# Designing an antibody Fv against a FeoA-like domain

The target is a ferrous iron transporter FeoA-like domain-containing protein from Chromatiaceae: MDQRVSTSLTLAQLPVGACAVVTRIVGGHELHRKLRGLGIRLGTELRVEHRRGSGLVVSAGNTRIALGGGIVEKLTVSRLDQPS

The starting binder is an antibody Fv: VH: DVQLQESGPSLVKPSQTLSLTCSVTGDTRFIRRWSWIRKFPGNRLEYMGFVTTSGSTYYNPSLKSRISITRDTSKNQYYLDLNSVTTEDTATYYCANSLLDYWGQGTLVTVSA VL: DIVLTQSPATLSVTPGNSVSLSCRASQSVEYQLHWYQQKSHESPRLLIKYESIRASGIPSRFSGSGSGTDFTLSINSVETEDFGMYFCQQSRYLPWTFGGGTKLEIK

Predicted structure:
Amino acid sequence: MDQRVSTSLTLAQLPVGACAVVTRIVGGHELHRKLRGLGIRLGTELRVEHRRGSGLVVSAGNTRIALGGGIVEKLTVSRLDQPS
Amino acid sequence: DVQLQESGPSLVKPSQTLSLTCSVTGDTRFIRRWSWIRKFPGNRLEYMGFVTTSGSTYYNPSLKSRISITRDTSKNQYYLDLNSVTTEDTATYYCANSLLDYWGQGTLVTVSA
Amino acid sequence: DIVLTQSPATLSVTPGNSVSLSCRASQSVEYQLHWYQQKSHESPRLLIKYESIRASGIPSRFSGSGSGTDFTLSINSVETEDFGMYFCQQSRYLPWTFGGGTKLEIK
Repeated sequence: MDQRVSTSLTLAQLPVGACAVVTRIVGGHELHRKLRGLGIRLGTELRVEHRRGSGLVVSAGNTRIALGGGIVEKLTVSRLDQPS
Repeated sequence: DVQLQESGPSLVKPSQTLSLTCSVTGDTRFIRRWSWIRKFPGNRLEYMGFVTTSGSTYYNPSLKSRISITRDTSKNQYYLDLNSVTTEDTATYYCANSLLDYWGQGTLVTVSA
Repeated sequence: DIVLTQSPATLSVTPGNSVSLSCRASQSVEYQLHWYQQKSHESPRLLIKYESIRASGIPSRFSGSGSGTDFTLSINSVETEDFGMYFCQQSRYLPWTFGGGTKLEIK
């Protein structure tokens, strides 16, 4: 039986145009609170819109959010636009 | 919000192909994949597979080569074909969105001679 | 496949009392565990996503806790509308799998 792990990537690893869901936030309370203020928590669906240096501009629905390189490496995601 | 509705025959004979349609209305702009799930008598739920907006698919290995999930994005319709059915395929069939937060109302399909 | 084992199979409760439903996974699913309610002749309704996040419109008497392999759905002060089936579902591994369900019924 083929039992594959849903591919867990950092948000930093996604190409432009990829769609994914946030499955883990690696950090302390301050990071969680900051992301929550931006509209990002476990289960938030994101699309990668643009790269900016080591960071990304993403969208959650109609809302665009700029994330720095340090933050995009701390978000674990699973892709929704591919089987795995 | 989005609304899903399953349609198709309620009775299928053994060895035939079970074919269902999921018709979707509402705001689908941010939905990336469309799933099929079935519920057997006795409350056992089985995730069958999905198709993405681009047409890529995933199928539960338990269904092997019997399953096909396709789509017509111009009609917002998503299709399930299950080949070579037996009475063990009698179940209520549901379609759902990417993360299974919107479900259709379900359609009971009975496989009987 | 990841097996989700729900217990008890049936839970009888008097409205107003609180209950806890258990879901145990055969391997860690981290926080990718979700809870659904299904009443007779209805489709499943998402209650809790990602272990503890209430879905939109879900009353605060529903809460989730746990992580890894052991998860709990709590219903504080059960109301008559809460009777029905409850399923857990994991989304860490394909195929996604569901638990066998807990029936919540009036005592």

The heavy chain meets the target's C-terminal tail, from Arg79 to Pro83, along with Cys19, Val21, Glu45 and Gly61. The light chain covers Thr23, the stretch from Arg41 to Gly43, and the N-terminal segment. Binder residues are marked heavy or light and numbered sequentially along each chain; unmarked residues belong to the target.

Every structure and effect described here comes from computation, not from measurement. Each variant is compared with the baseline, the best design up to that point.

## CDR-L2 and the Leu42 patch

Q: Does the variant changing light tyrosine 50 to aspartate bind more tightly than the baseline?

A: No; predicted binding is far weaker. The tyrosine rests against Leu42 and Gly43, while the aspartate variant has no reliable placement on the target. A short, charged side chain is probably a poor cover for this nonpolar patch.

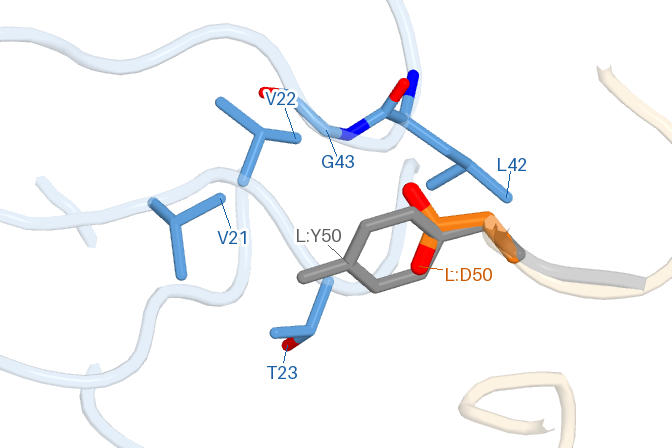
Light tyrosine 50 to aspartate, laid onto the baseline's pose near Leu42 and Gly43, with the old side chain gray, the new one orange and target residues blue. Dashes in these pictures mark polar contacts in a single prediction; the text goes by what most predictions agree on, which may be fewer bonds.

Q: Any binding penalty from changing light isoleucine 53 to valine?

A: Yes, a predicted penalty. Isoleucine touches both Arg41 and Leu42, but valine, one carbon smaller, reaches only Leu42. The extra reach seems to matter at this CDR-L2 position.

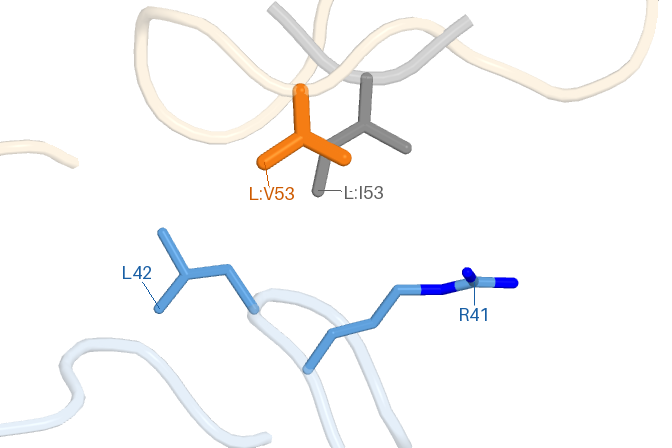
Light isoleucine 53 to valine, with Arg41 and Leu42.

## The target's tail and the surface near Thr23

Q: Is changing heavy threonine 52 to valine likely to hurt the interaction?

A: No, it is predicted to help, and this variant becomes the baseline. In CDR-H2, threonine only grazes Leu80, Asp81 and Gln82, whereas valine settles against the last two. Swapping a hydroxyl for a methyl preserves the shape and plausibly suits the carbon-rich parts of these polar residues.

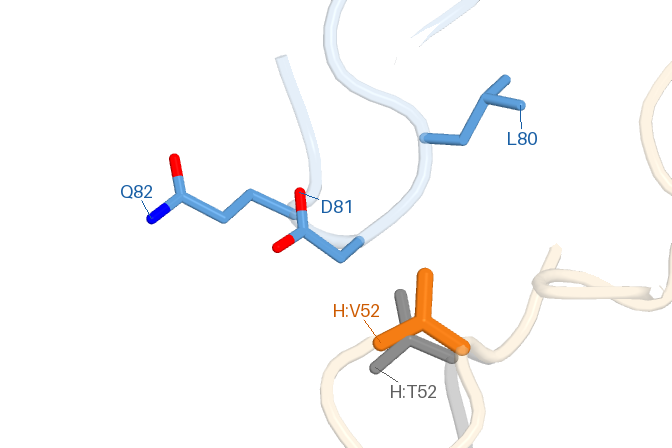
Heavy threonine 52 to valine, with Leu80, Asp81 and Gln82.

Q: After changing light glutamine 32 to arginine, does the binder hold the target more or less avidly?

A: Far less avidly, the prediction suggests. The CDR-L1 glutamine lies against Thr23, and with arginine no dependable complex emerges. The longer, charged side chain may not fit there.

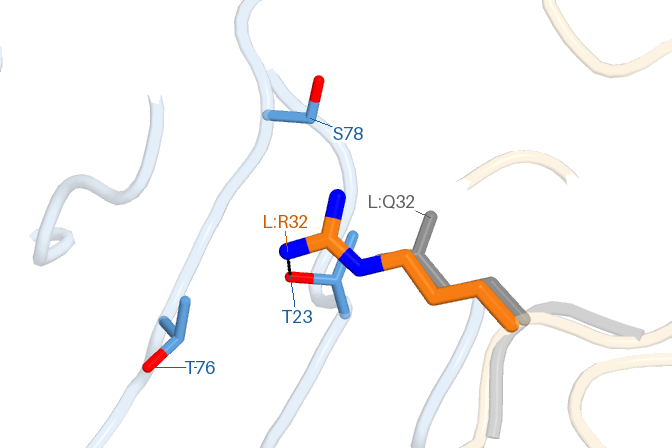
Light glutamine 32 to arginine, with Thr23, Thr76 and Ser78.

Q: Does changing light leucine 94 to arginine tighten binding?

A: No, predicted binding is essentially unchanged, so leucine stays. This CDR-L3 leucine only brushes Ser84, while arginine hydrogen-bonds to the backbone of Pro83. However, heavy Arg33 loses its bond to the Gln82 backbone, which may cancel the gain.

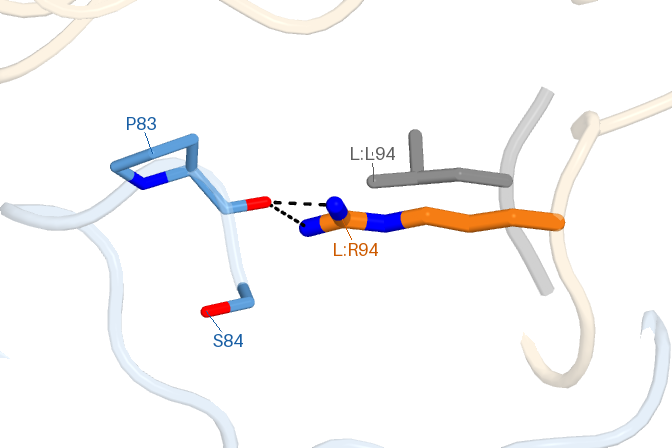
Light leucine 94 to arginine, with Pro83 and Ser84.

Q: Does binding pay a price for changing heavy arginine 32 to proline?

A: None; the prediction is a bonus, and proline joins the baseline. The CDR-H1 arginine contacts Cys19 and Leu80 but sits near the similarly charged Arg47. Proline keeps both contacts and adds Asp81. Relief from repulsion is a likely reason, although heavy Asp101 now lies near another negative charge, Glu45.

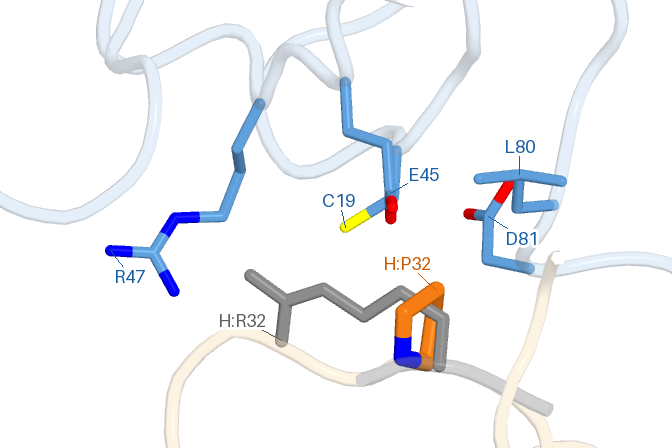
Heavy arginine 32 to proline, with Cys19, Arg47, Leu80 and Asp81.

Q: Would changing heavy valine 52 to glutamine, heavy threonine 57 to aspartate and light glutamine 27 to aspartate hurt the interaction?

A: Yes, it is predicted to hurt badly, leaving no credible docked arrangement. In the baseline, heavy Val52 lies against Asp81 and Gln82, heavy Thr57 skims Pro83, and light Gln27 has no lasting contact. Disturbing the valine's fit is a reasonable suspicion, but the three effects cannot be separated.

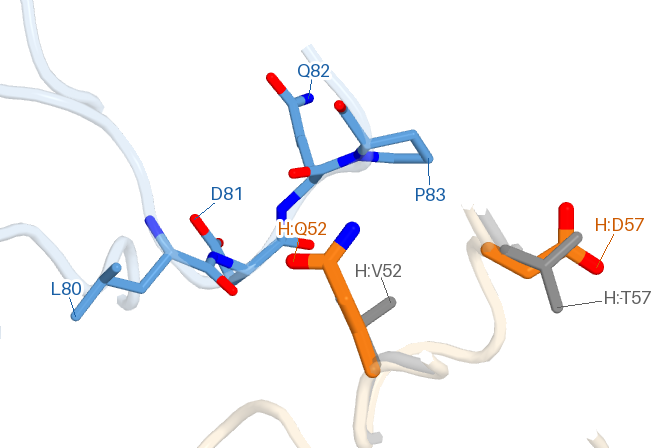
Heavy valine 52 to glutamine and heavy threonine 57 to aspartate, laid onto the baseline's pose beside Leu80 through Pro83.

## The Gly61 loop and the surface around Val21

Q: With heavy phenylalanine 30 changed to glutamate, is binding more or less avid?

A: Much less avid, as modelled. The CDR-H1 phenylalanine now covers Gly61 and Asn62, while glutamate retains only Gly61. A flexible, charged side chain probably cannot stand in for a flat ring against this loop.

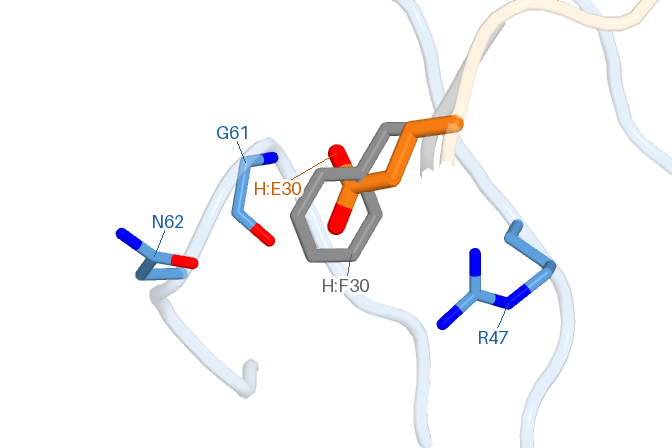
Heavy phenylalanine 30 to glutamate, with Arg47, Gly61 and Asn62.

Q: Does the variant changing heavy leucine 99 to valine bind more tightly?

A: No; binding is expected to be weaker. From CDR-H3, leucine contacts Val21 and Glu45, whereas valine trades Val21 for Leu80. Heavy Arg33 also loses its hydrogen bonds to the backbones of Arg79, Leu80 and Gln82, suggesting that leucine helps hold the neighbouring interface in register.

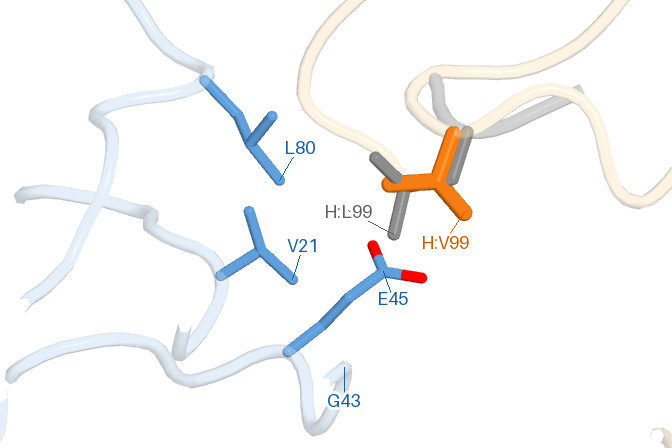
Heavy leucine 99 to valine, with Val21, Glu45 and Leu80.

Q: Any binding penalty from changing light tyrosine 50 to tryptophan?

A: None; a gain is predicted, and tryptophan is carried forward. It keeps tyrosine's contacts with Leu42 and Gly43 and extends to Val21 and Thr23. Together with the aspartate result, this suggests that the patch rewards a broad, nonpolar surface.

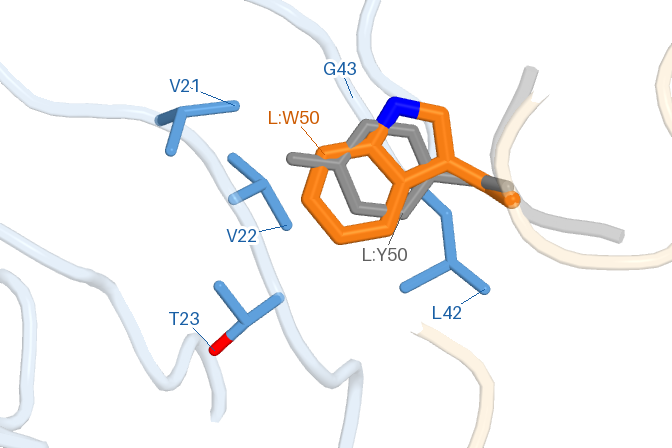
Light tyrosine 50 to tryptophan, with Val21, Thr23, Leu42 and Gly43.

Q: Might changing heavy phenylalanine 30 to tryptophan, light glutamate 51 to alanine and light leucine 94 to glutamate harm the interaction?

A: No, the prediction improves, and all three enter the baseline. Where phenylalanine touches Gly61 and Asn62, heavy Trp30 spreads over Arg47, Ser59 and Gly61 and hydrogen-bonds to Asn62. Light Glu94 replaces leucine's glancing contacts with a backbone-to-backbone hydrogen bond to Arg4 and a hydrogen bond to Ser84. Light Asp1 gains one to Gln3, while light position 51 makes no stable contact either way. No single replacement can claim the credit.

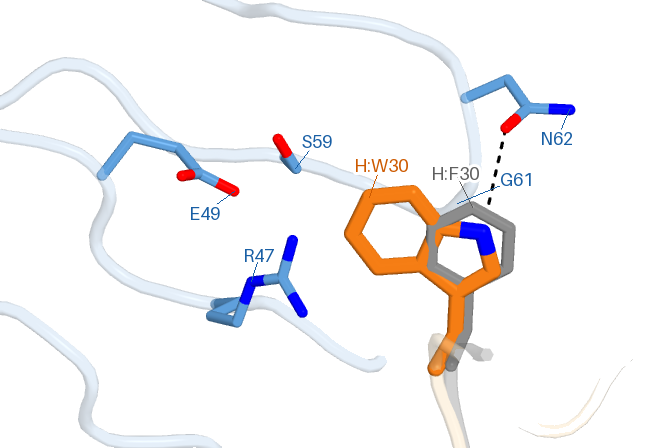
Heavy phenylalanine 30 to tryptophan, with Arg47, Ser59, Gly61 and Asn62.

## The heavy loops and CDR-L3 around the target's ends

Q: After changing heavy tryptophan 30 to leucine, heavy arginine 33 to threonine and heavy tyrosine 58 to aspartate, is binding more or less avid?

A: Far less avid, by prediction, with no trustworthy pose. The variant gives up the ring over the Gly61 loop, the arginine that bonds to the tail's backbone, and a faint touch between the tyrosine and Pro83. The first two look costliest, though neither is tested alone here.

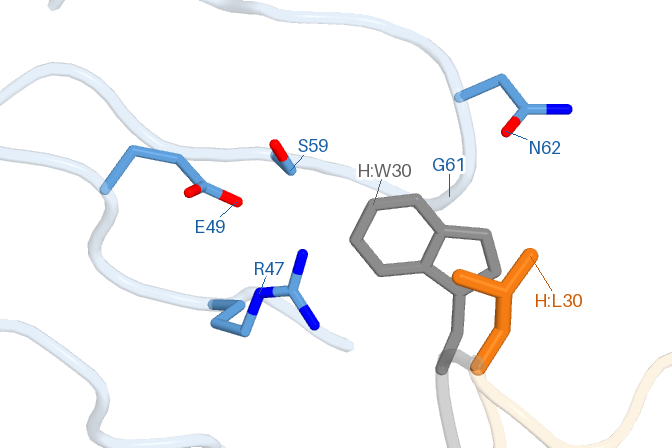
Heavy tryptophan 30 to leucine, laid onto the baseline's pose near Arg47, Ser59, Gly61 and Asn62.

Q: Does changing heavy phenylalanine 50 to serine give tighter binding?

A: No; computed binding is weaker. The CDR-H2 phenylalanine rests on Pro83, and serine keeps no consistent contact. Aromatic rings often pair well with proline, and serine is probably too small to reach it.

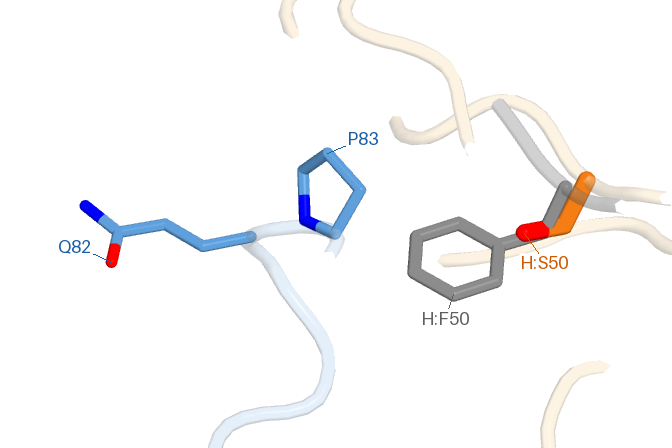
Heavy phenylalanine 50 to serine, with Gln82 and Pro83.

Q: Is there a cost to changing heavy valine 52 to arginine?

A: Yes, a predicted penalty. Arginine keeps valine's contacts with Asp81 and Gln82, adds Pro83 and hydrogen-bonds to the Leu80 backbone. But heavy Arg33 loses its packing against Leu80 and its bonds to Arg79 and Leu80. The newcomer appears to compete with an already well-placed neighbour.

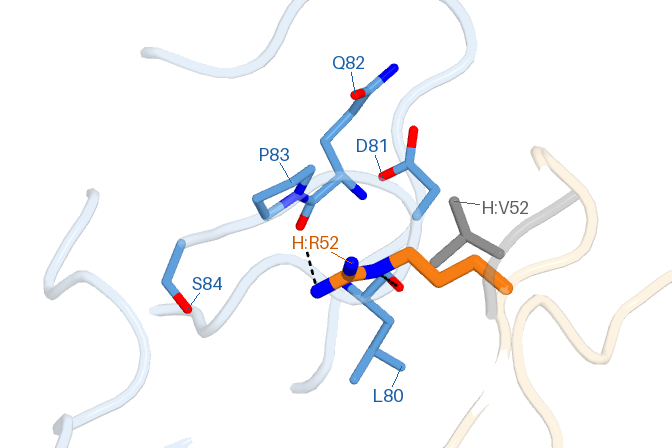
Heavy valine 52 to arginine, with Leu80 through Ser84.

Q: Is changing light tyrosine 31 to tryptophan, light serine 91 to aspartate and light glutamate 94 to glutamine likely to hurt?

A: Yes, severely, according to the prediction. Light Trp31 touches Leu42 just as tyrosine does, and light Asp91 loses serine's faint contact with Ser6. Light Gln94 exchanges the bonds to Arg4 and Ser84 for one to the Pro83 backbone. Heavy Arg33 also loses all its bonds to the tail's backbone, which may explain much of the drop, though the responsible replacement is unclear.

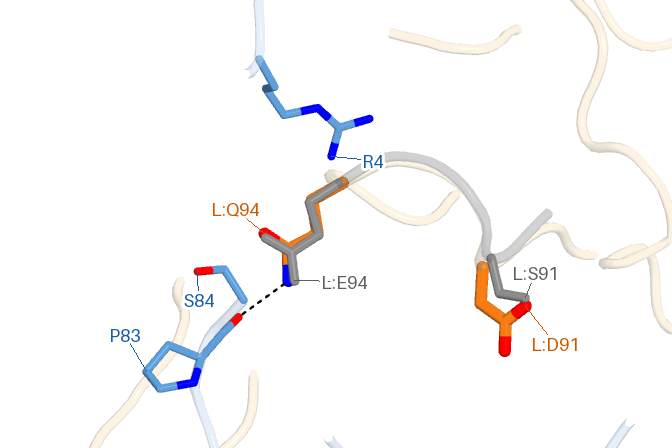
Light glutamate 94 to glutamine and light serine 91 to aspartate, with Arg4, Pro83 and Ser84.

Q: After changing light tryptophan 50 to tyrosine, light arginine 92 to glutamate and light glutamate 94 to leucine, is binding more or less avid?

A: Less avid, it seems from the prediction. Light Tyr50 gives up Val21 and Thr23, and light Leu94 loses the bonds to Arg4 and Ser84. Light Glu92 removes a positive charge near Arg24 and still bonds to Ser6, but without the backbone pairing. The tyrosine probably contributes, since it trails tryptophan when compared alone.

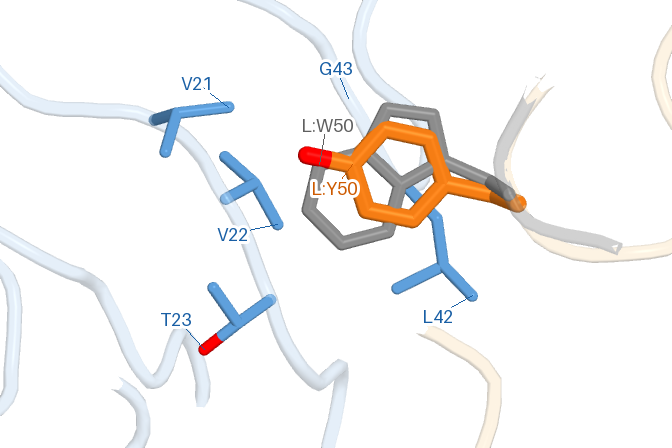
Light tryptophan 50 to tyrosine, with Val21, Thr23, Leu42 and Gly43.

## What the target wants

The best design carries heavy Trp30, Pro32 and Val52 with light Trp50, Ala51 and Glu94: VH: DVQLQESGPSLVKPSQTLSLTCSVTGDTRWIPRWSWIRKFPGNRLEYMGFVVTSGSTYYNPSLKSRISITRDTSKNQYYLDLNSVTTEDTATYYCANSLLDYWGQGTLVTVSA VL: DIVLTQSPATLSVTPGNSVSLSCRASQSVEYQLHWYQQKSHESPRLLIKWASIRASGIPSRFSGSGSGTDFTLSINSVETEDFGMYFCQQSRYEPWTFGGGTKLEIK

It has a confidently modelled interface and is predicted to bind far better than the starting design.

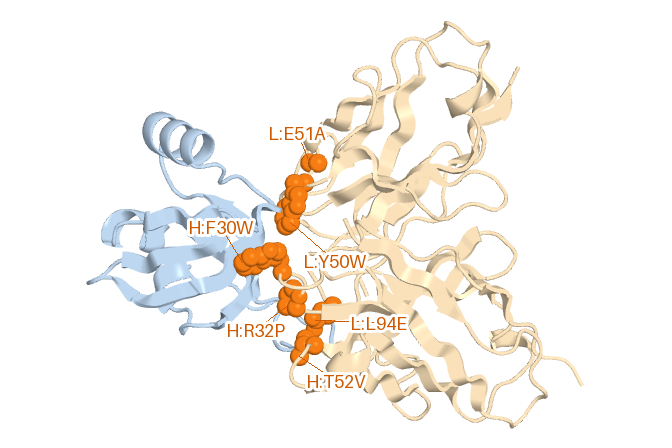
The whole final complex, with the target pale blue, the binder pale orange and side chains that differ from the start as orange spheres.

The predictions favor broad aromatic side chains at light 50, over Val21 and Leu42, and at heavy 30, over the Gly61 loop. Along the tail, they favor heavy Phe50 against Pro83 and compact, nonpolar residues at heavy 32 and 52, leaving heavy Arg33 free to bond to the backbone. Heavy Leu99, light Ile53 and light Gln32 are worth keeping. Light Glu94 links the target's two ends, although its benefit is seen only in combination.

They disfavor acidic replacements at light 50 and heavy 30, arginine at light 32 or heavy 32 and 52, and smaller side chains at heavy 50, heavy 99 and light 53. A new hydrogen bond seems to offer little when it costs heavy Arg33 part of its grip on the tail.